# Designing a minibinder against a Campylobacter substrate-binding protein

A tryptophan on one of the target's helices lies within reach of both helices of a 72-residue minibinder. The target is a Campylobacter ABC transporter substrate-binding protein, possibly just one domain of it. All structures and binding effects here are computed, and none has been tested by experiment.

Target sequence: KSYEAAGGGTYFDYEIKLSGGANAANFGGFRILNKEEILAQNPDVILFSNFDELTPQDFFNDKILKNVKAVKQKAVYKMPLGGDMWEPPTGESHLGWAWFSVLFSGQAHINLKDEMKKSYKLLYDYDLSGDEIAQILRFDLNGESKFYELFR

Starting binder: MKLKIQIPEDLTPEEKEVFEEVKKNLEKYFLDEMIESIYRQRPDITEEQLQAIVELTFKVAFKLSLEAKKRQ

Predicted structure:
Amino acid sequence: KSYEAAGGGTYFDYEIKLSGGANAANFGGFRILNKEEILAQNPDVILFSNFDELTPQDFFNDKILKNVKAVKQKAVYKMPLGGDMWEPPTGESHLGWAWFSVLFSGQAHINLKDEMKKSYKLLYDYDLSGDEIAQILRFDLNGESKFYELFR
Amino acid sequence: MKLKIQIPEDLTPEEKEVFEEVKKNLEKYFLDEMIESIYRQRPDITEEQLQAIVELTFKVAFKLSLEAKKRQ
């Protein structure tokens, strides 16, 4: 329904650049975009909020959005949700950066699962299981998306 | 809390430039909000634990910044 996007000057924009990406948005701040505006931006990767009811499959099946580069390549992902969020500054933000880096490059320079286990032990004194990792990464929704086999 | 971000050994001049840029940006714009978020999640966190997660965050940012620069 609504497609909120984070443009220049946001923390999310900085995190994308840090991870080796470039923000497709031509504007500063946050905006709500319609499907035609998303097509005009033509991003290589689409990331959307956990609070959104949308799934990657909704993008793959959309008559307008199927023409977006990211959708054609199946580079559409729902953001992970762990003990805290991965897009704003949190104790888990570095996990989000490692996750972005794989999605942007197709290369796992950092072993995300190992970093998640290390981080959760450090932050929460918690021994994160493989099943919990899969739940945080939303394999239920993202498993068919480009590069997601690299997180198995 | 006093942050102790150690510069890695044996960096080339280019790598030192990346490290200093990452350190500057994270310290100025990112760390305060991150630390507040950590305290909200873990009000009992020790200074040692907080220091460790901050160091891990810098290490990841530095490594990813170096890799991103290679692709440009």

That tryptophan is Trp97. Each step makes substitutions in the current lead, the best binder so far, and is compared with it. The starting binder is the first lead.

## Step 1

What happens with Arg42 to Lys, Ile53 to Trp, Leu64 to Phe and Glu67 to Asp?

Result: The binder is far less likely to bind, by the model. Lys42 loses a hydrogen bond to the target's Leu123 backbone, and Asp67 barely reaches target His109. Trp53 bonds to the target's Gly91 backbone but leaves His94 and Leu122. Phe64 adds target Ala98, though its ring may be too bulky.

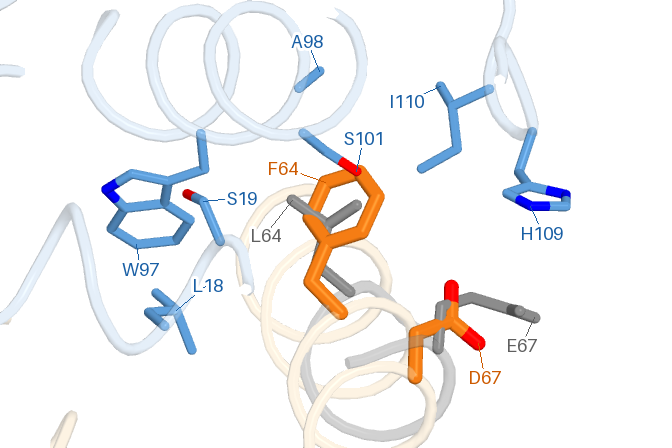
Leu64 to Phe and Glu67 to Asp near target Trp97 and His109, with old side chains gray, new ones orange and target residues blue. Each close-up shows one of several predicted models, with close polar atoms joined by dashes; some don't hold up in repeat predictions, and the text doesn't count them.

## Step 2

How do Ala61 to Val and Lys63 to Glu fare on the second helix?

Result: They are predicted to destabilize the complex. Val61 keeps target Trp97 but loses Leu18, while the shorter, acidic Glu63 leaves target His109 and only grazes Ile110. Either loss could matter.

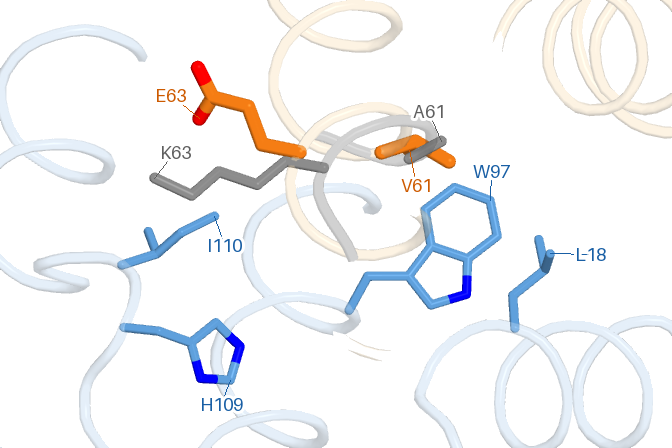
Ala61 to Val and Lys63 to Glu beside target Leu18, Trp97, His109 and Ile110.

## Step 3

What follows from Phe30 to Leu and Ile38 to Glu on the first helix?

Result: The model makes binding much less likely. Leu30 keeps target Tyr11, Pro89 and Trp97 but loses Ser93. Glu38 gives up hydrophobic packing on target Leu123 and brings a negative charge near target Asp84, probably causing repulsion. Binder Ser37 also loses its hydrogen bond to that aspartate.

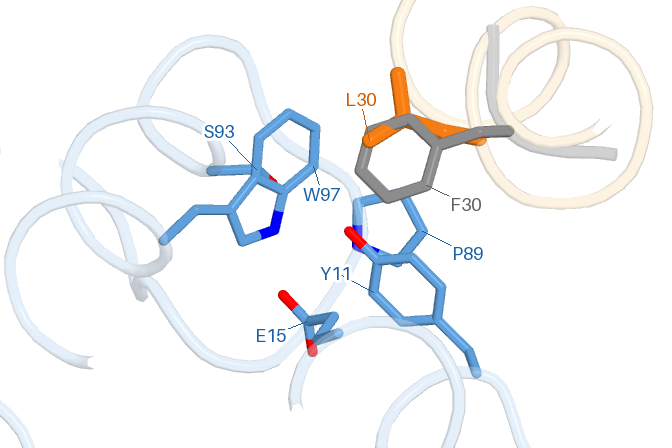
Phe30 to Leu among target Tyr11, Pro89, Ser93 and Trp97.

## Step 4

What about Phe30 to Val, Glu33 to Phe, Arg42 to Tyr and Leu64 to Trp?

Result: Strong destabilization is predicted. The model cannot place the binder reliably, so no new contacts explain the result. Previously, these positions touched the target's Pro89, Trp97 and Leu123, among others.

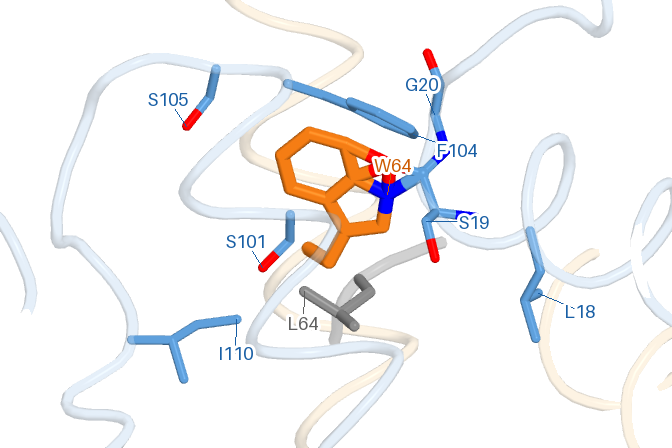
Leu64 to Trp near target Leu18, Ser101 and Ile110.

## Step 5

How does Phe30 to Leu fare alongside Glu67 to Leu?

Result: Predicted stability is about unchanged. Leu30 makes the same contacts as in step 3, and Leu67 still rests on target His109. Leucine thus seems acceptable at 30, which points to Glu38 as the likelier problem earlier.

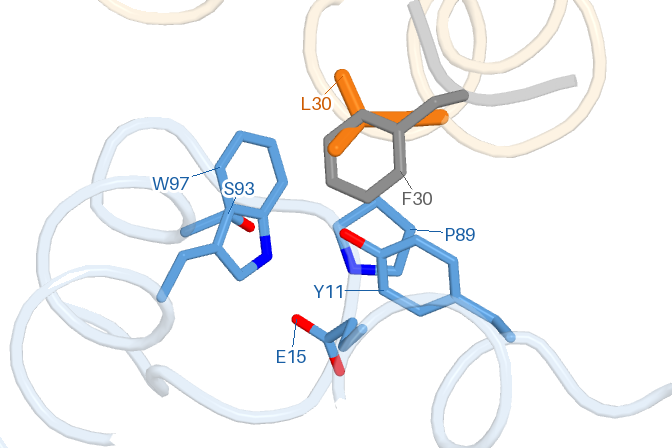
Phe30 to Leu with target Tyr11, Pro89, Ser93 and Trp97.

## Step 6

What do Gln49 to Leu and Val60 to Arg do?

Result: By the model, binding is about as likely as before. Leu49 packs more closely on target Leu122. Arg60 leaves target Ile110, hydrogen-bonds to His94 and forms a salt bridge with Glu115. Binder Lys63 loses target His109 and Ile110, perhaps offsetting the gains.

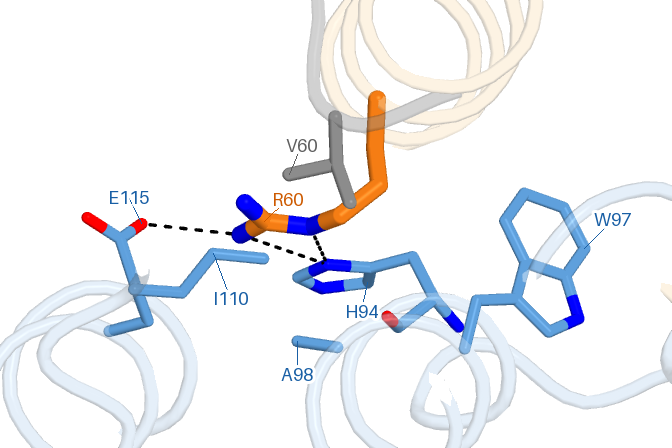
Val60 to Arg near target His94, Ile110 and Glu115.

## Step 7

What comes of Leu26 to Ile and Lys63 to Arg?

Result: The pair leaves predicted stability much the same. Position 26 stays hydrophobic and switches from target Tyr14 to Trp97. Arg63, still long and positive, keeps target Ile110 and trades packing on His109 for a hydrogen bond to its backbone.

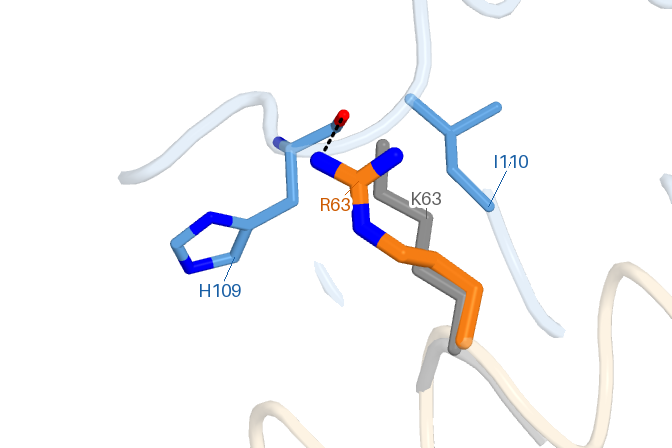
Lys63 to Arg beside target His109 and Ile110.

## Step 8

How does the binder respond to Ala61 to Ile, Lys63 to Asn, Glu67 to His and Ala68 to Leu?

Result: It is less likely to bind, by the model. His67 keeps target His109 and Leu68 settles against target Gly20. However, Ile61 loses target Leu18 and Asn63 makes no lasting contact. As in step 2, a larger 61 accompanies a shorter 63, so their effects cannot be separated.

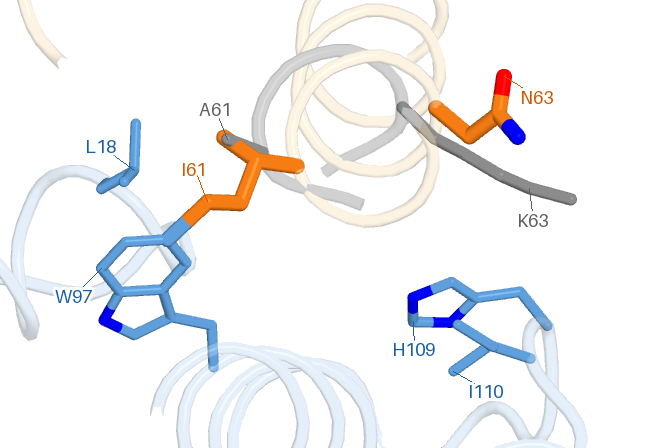
Ala61 to Ile and Lys63 to Asn near target Leu18, Trp97, His109 and Ile110.

## Step 9

What is the effect of Ile38 to Leu and Leu64 to Lys?

Result: The complex is predicted to be greatly destabilized, and its arrangement is uncertain. Leu64 previously lay against target Trp97, Ser101 and Ile110, a largely nonpolar patch that plausibly disfavors a charge. Reshaping position 38 beside target Gly91 and Leu123 may also contribute.

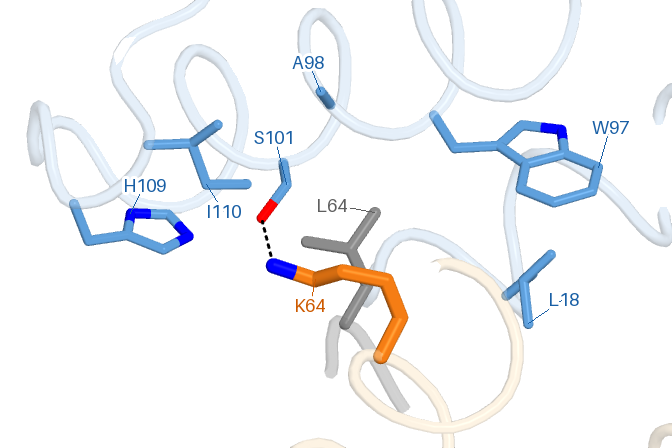
Leu64 to Lys near target Trp97, Ser101 and Ile110.

## Step 10

Where do Gln41 to Asn and Ile53 to Tyr take the design?

Result: The modeled likelihood of binding hardly moves. Asn41 shifts its hydrogen bond from the target's Gly83 backbone to Asp84. Tyr53 retains isoleucine's contacts, adds target Ser119 and bonds to the Gly91 backbone. The extra contacts bring no net benefit.

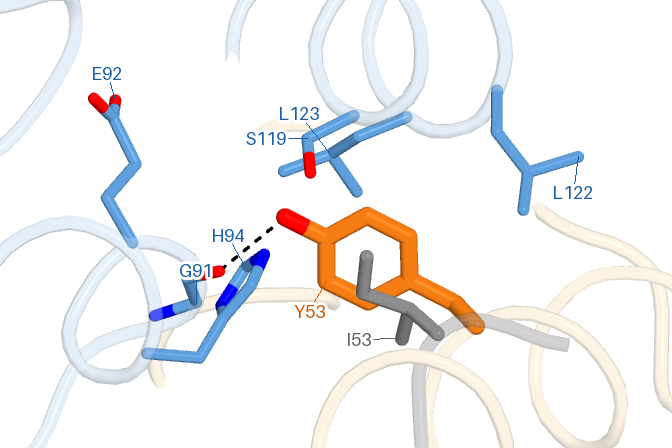
Ile53 to Tyr among target Gly91, His94, Ser119, Leu122 and Leu123.

## Step 11

What happens with Ile53 to His and Thr57 to Val?

Result: They are predicted to stabilize the complex, and this design becomes the current lead. His53 bonds to the target's Gly91 backbone and keeps Leu123, while leaving His94 and Leu122. Val57 replaces a hydroxyl with a methyl and packs on target His94 as well as Trp97. Trp53 and Tyr53 also bonded to Gly91, so the gain may come from histidine's smaller ring, the nonpolar valine, or both.

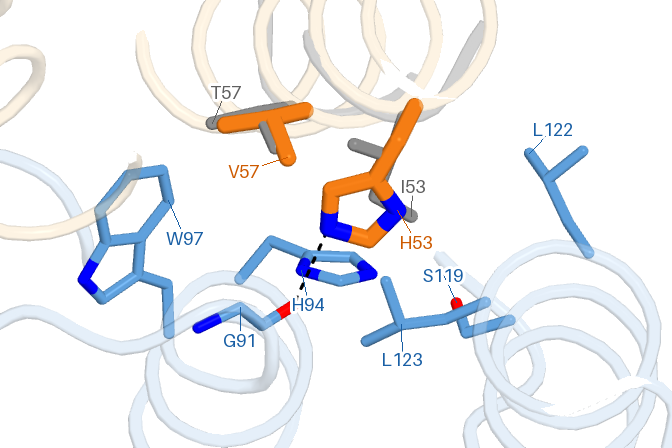
Ile53 to His and Thr57 to Val near target Gly91, His94, Trp97 and Leu123.

## Step 12

How do Val22 to Ala, Tyr29 to His, Phe30 to Trp and Val60 to Ala fare?

Result: Binding becomes far less likely in the model. Ala22 loses a faint contact with target Tyr14, His29 leaves target Tyr11, and Ala60 scarcely reaches target His94 and Ile110. Trp30 spreads onto target Tyr14, Glu15 and Pro88. Crowding at 30 or a gap at 60 could be responsible.

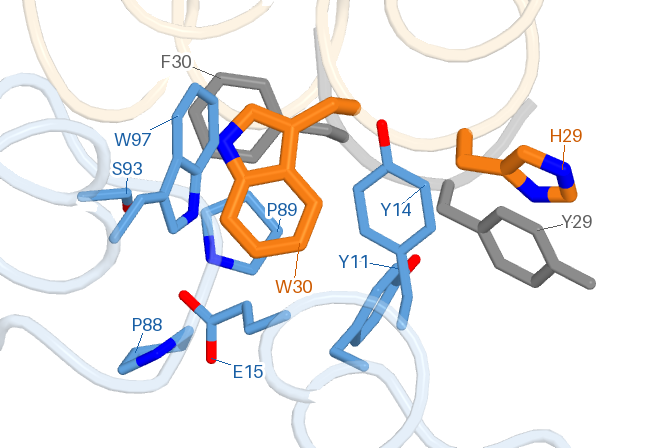
Phe30 to Trp and Tyr29 to His near target Tyr11, Tyr14, Pro89 and Trp97.

## Step 13

What about Tyr29 to Leu, Gln41 to Lys, Arg42 to Asn and Ala68 to Val?

Result: This binder is more likely to bind, by the model, and becomes the current lead. Leu29 keeps target Tyr14 but leaves Tyr11. Lys41 keeps the bond to the target's Gly83 backbone and loses one to Asp84, though its charge may suit that acidic neighbor. Asn42 preserves the bond to the target's Leu123 backbone, and Val68 only brushes the target around Leu18. These contacts do not clearly explain the gain.

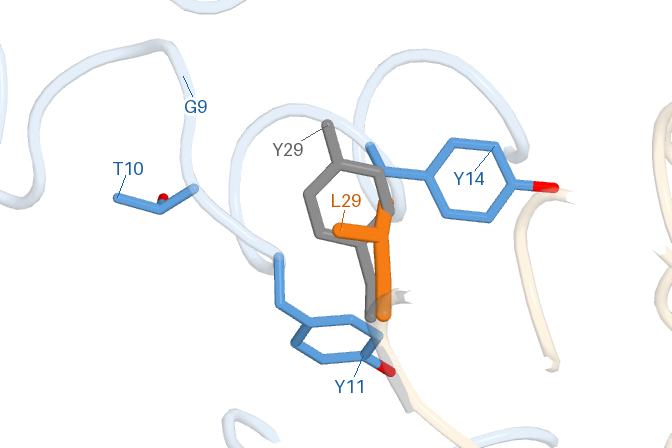
Tyr29 to Leu beside target Tyr11 and Tyr14.

## Step 14

What do Leu26 to Glu and Glu67 to Ile bring?

Result: The model predicts a large destabilization. Glu26 loses leucine's packing on target Trp97, and binder Asn25 and Leu29 slip off target Tyr14. Ile67 still touches target His109, as Leu67 did in step 5, making the charge at 26 the likelier cause.

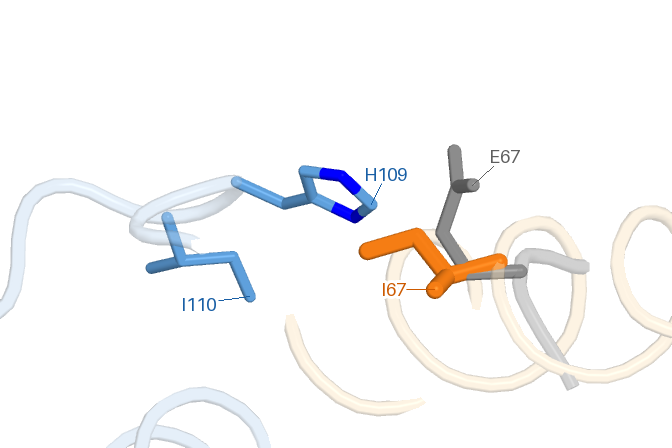
Glu67 to Ile beside target His109 and Ile110.

## Step 15

What follows from Phe30 to Ile and Leu56 to Ile?

Result: Neither a clear gain nor a clear loss in stability is predicted. Ile30 keeps target Pro89 and Trp97, exchanging Tyr11 and Ser93 for Tyr14. Position 56 moves from target His94 to Lys118. A ring again appears unnecessary at 30.

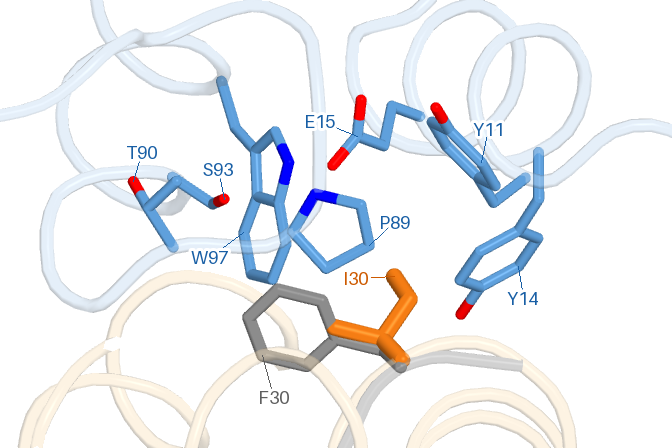
Phe30 to Ile among target Tyr11, Tyr14, Pro89 and Trp97.

## Step 16

How do Glu33 to Asp, Lys41 to Ala, Ser65 to Ala and Arg71 to Gln fare?

Result: The binder is about equally likely to bind, by the model. Asp33 stays on target Pro89, and position 65 still just grazes target Leu18. Ala41 and Gln71 lose hydrogen bonds to target Gly83 and His109, respectively, suggesting that those bonds contribute little.

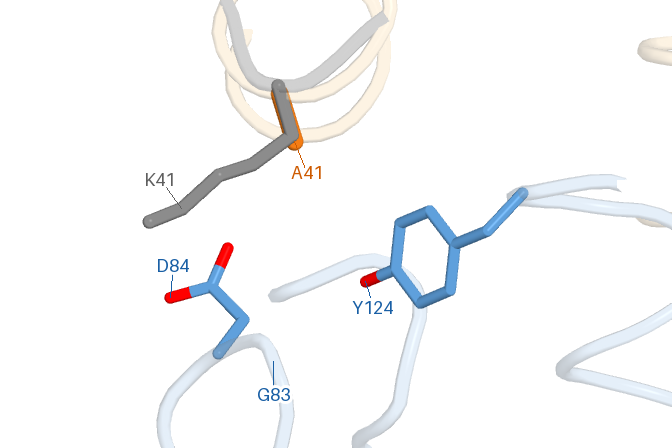
Lys41 to Ala near target Gly83, Asp84 and Tyr124.

## Step 17

What happens with Phe30 to His, Met34 to Tyr, His53 to Tyr and Ser65 to Val?

Result: Together they are predicted to destabilize the complex severely. The polar His30 keeps only a light touch on target Pro89, and Val65 remains marginal. Tyr34 adds hydrogen bonds to target Gly91 and His94, while Tyr53 keeps its Gly91 bond. Lost packing at 30, or two tyrosines crowding the same spot, may outweigh the new bonds.

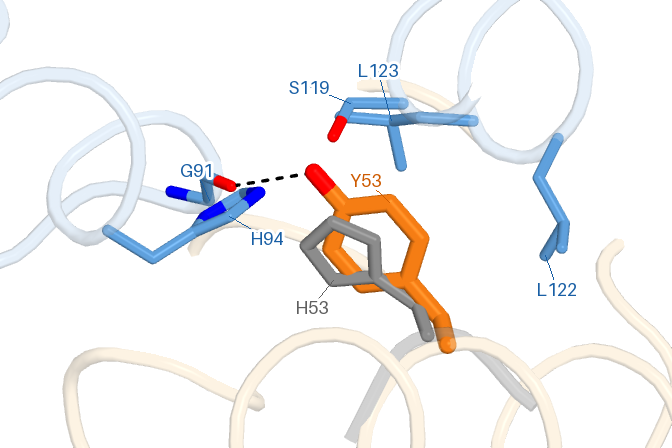
His53 to Tyr among target Gly91, His94, Ser119, Leu122 and Leu123.

## What this target wants

The best design overall comes from step 13 and also carries the substitutions of step 11. It has a confidently modeled interface and is predicted to be more likely to bind than the start.

Final binder: MKLKIQIPEDLTPEEKEVFEEVKKNLEKLFLDEMIESIYRKNPDITEEQLQAHVELVFKVAFKLSLEVKKRQ

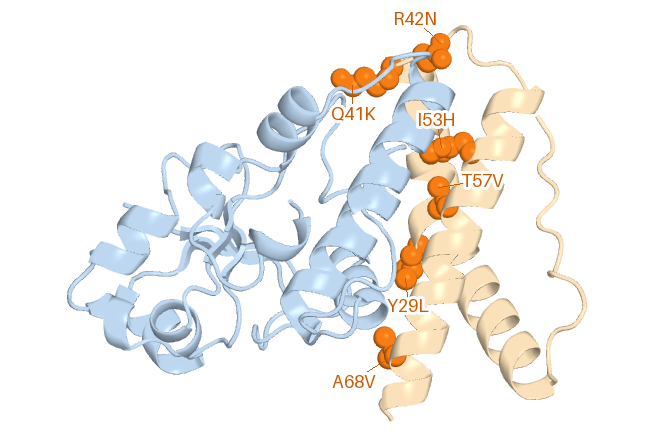
The final complex, with the target pale blue, the binder pale orange and side chains that differ from the start as orange spheres.

Since substitutions came in groups, preferences at single positions are inferences. The predictions favor hydrophobic binder residues around target Trp97: Leu or Ile at 26, Phe, Leu or Ile at 30, Val at 57, a small Ala at 61 and Leu at 64.

Near target Gly91 and Leu123, they favor Ile38, a His53 that bonds to the Gly91 backbone, and an Asn42 that bonds to the Leu123 backbone. Binder Ser37 supplies a hydrogen bond to target Asp84. Position 60 accepts Val or Arg beside target His94, and 63 seems to suit Lys or Arg beside target His109. Position 41 appears permissive.

The predictions argue against acids at 26 or 38, Lys or large rings at 64, Trp or His at 30, and enlarging 61 while shortening 63. Added hydrogen bonds alone are no guarantee of better predicted binding.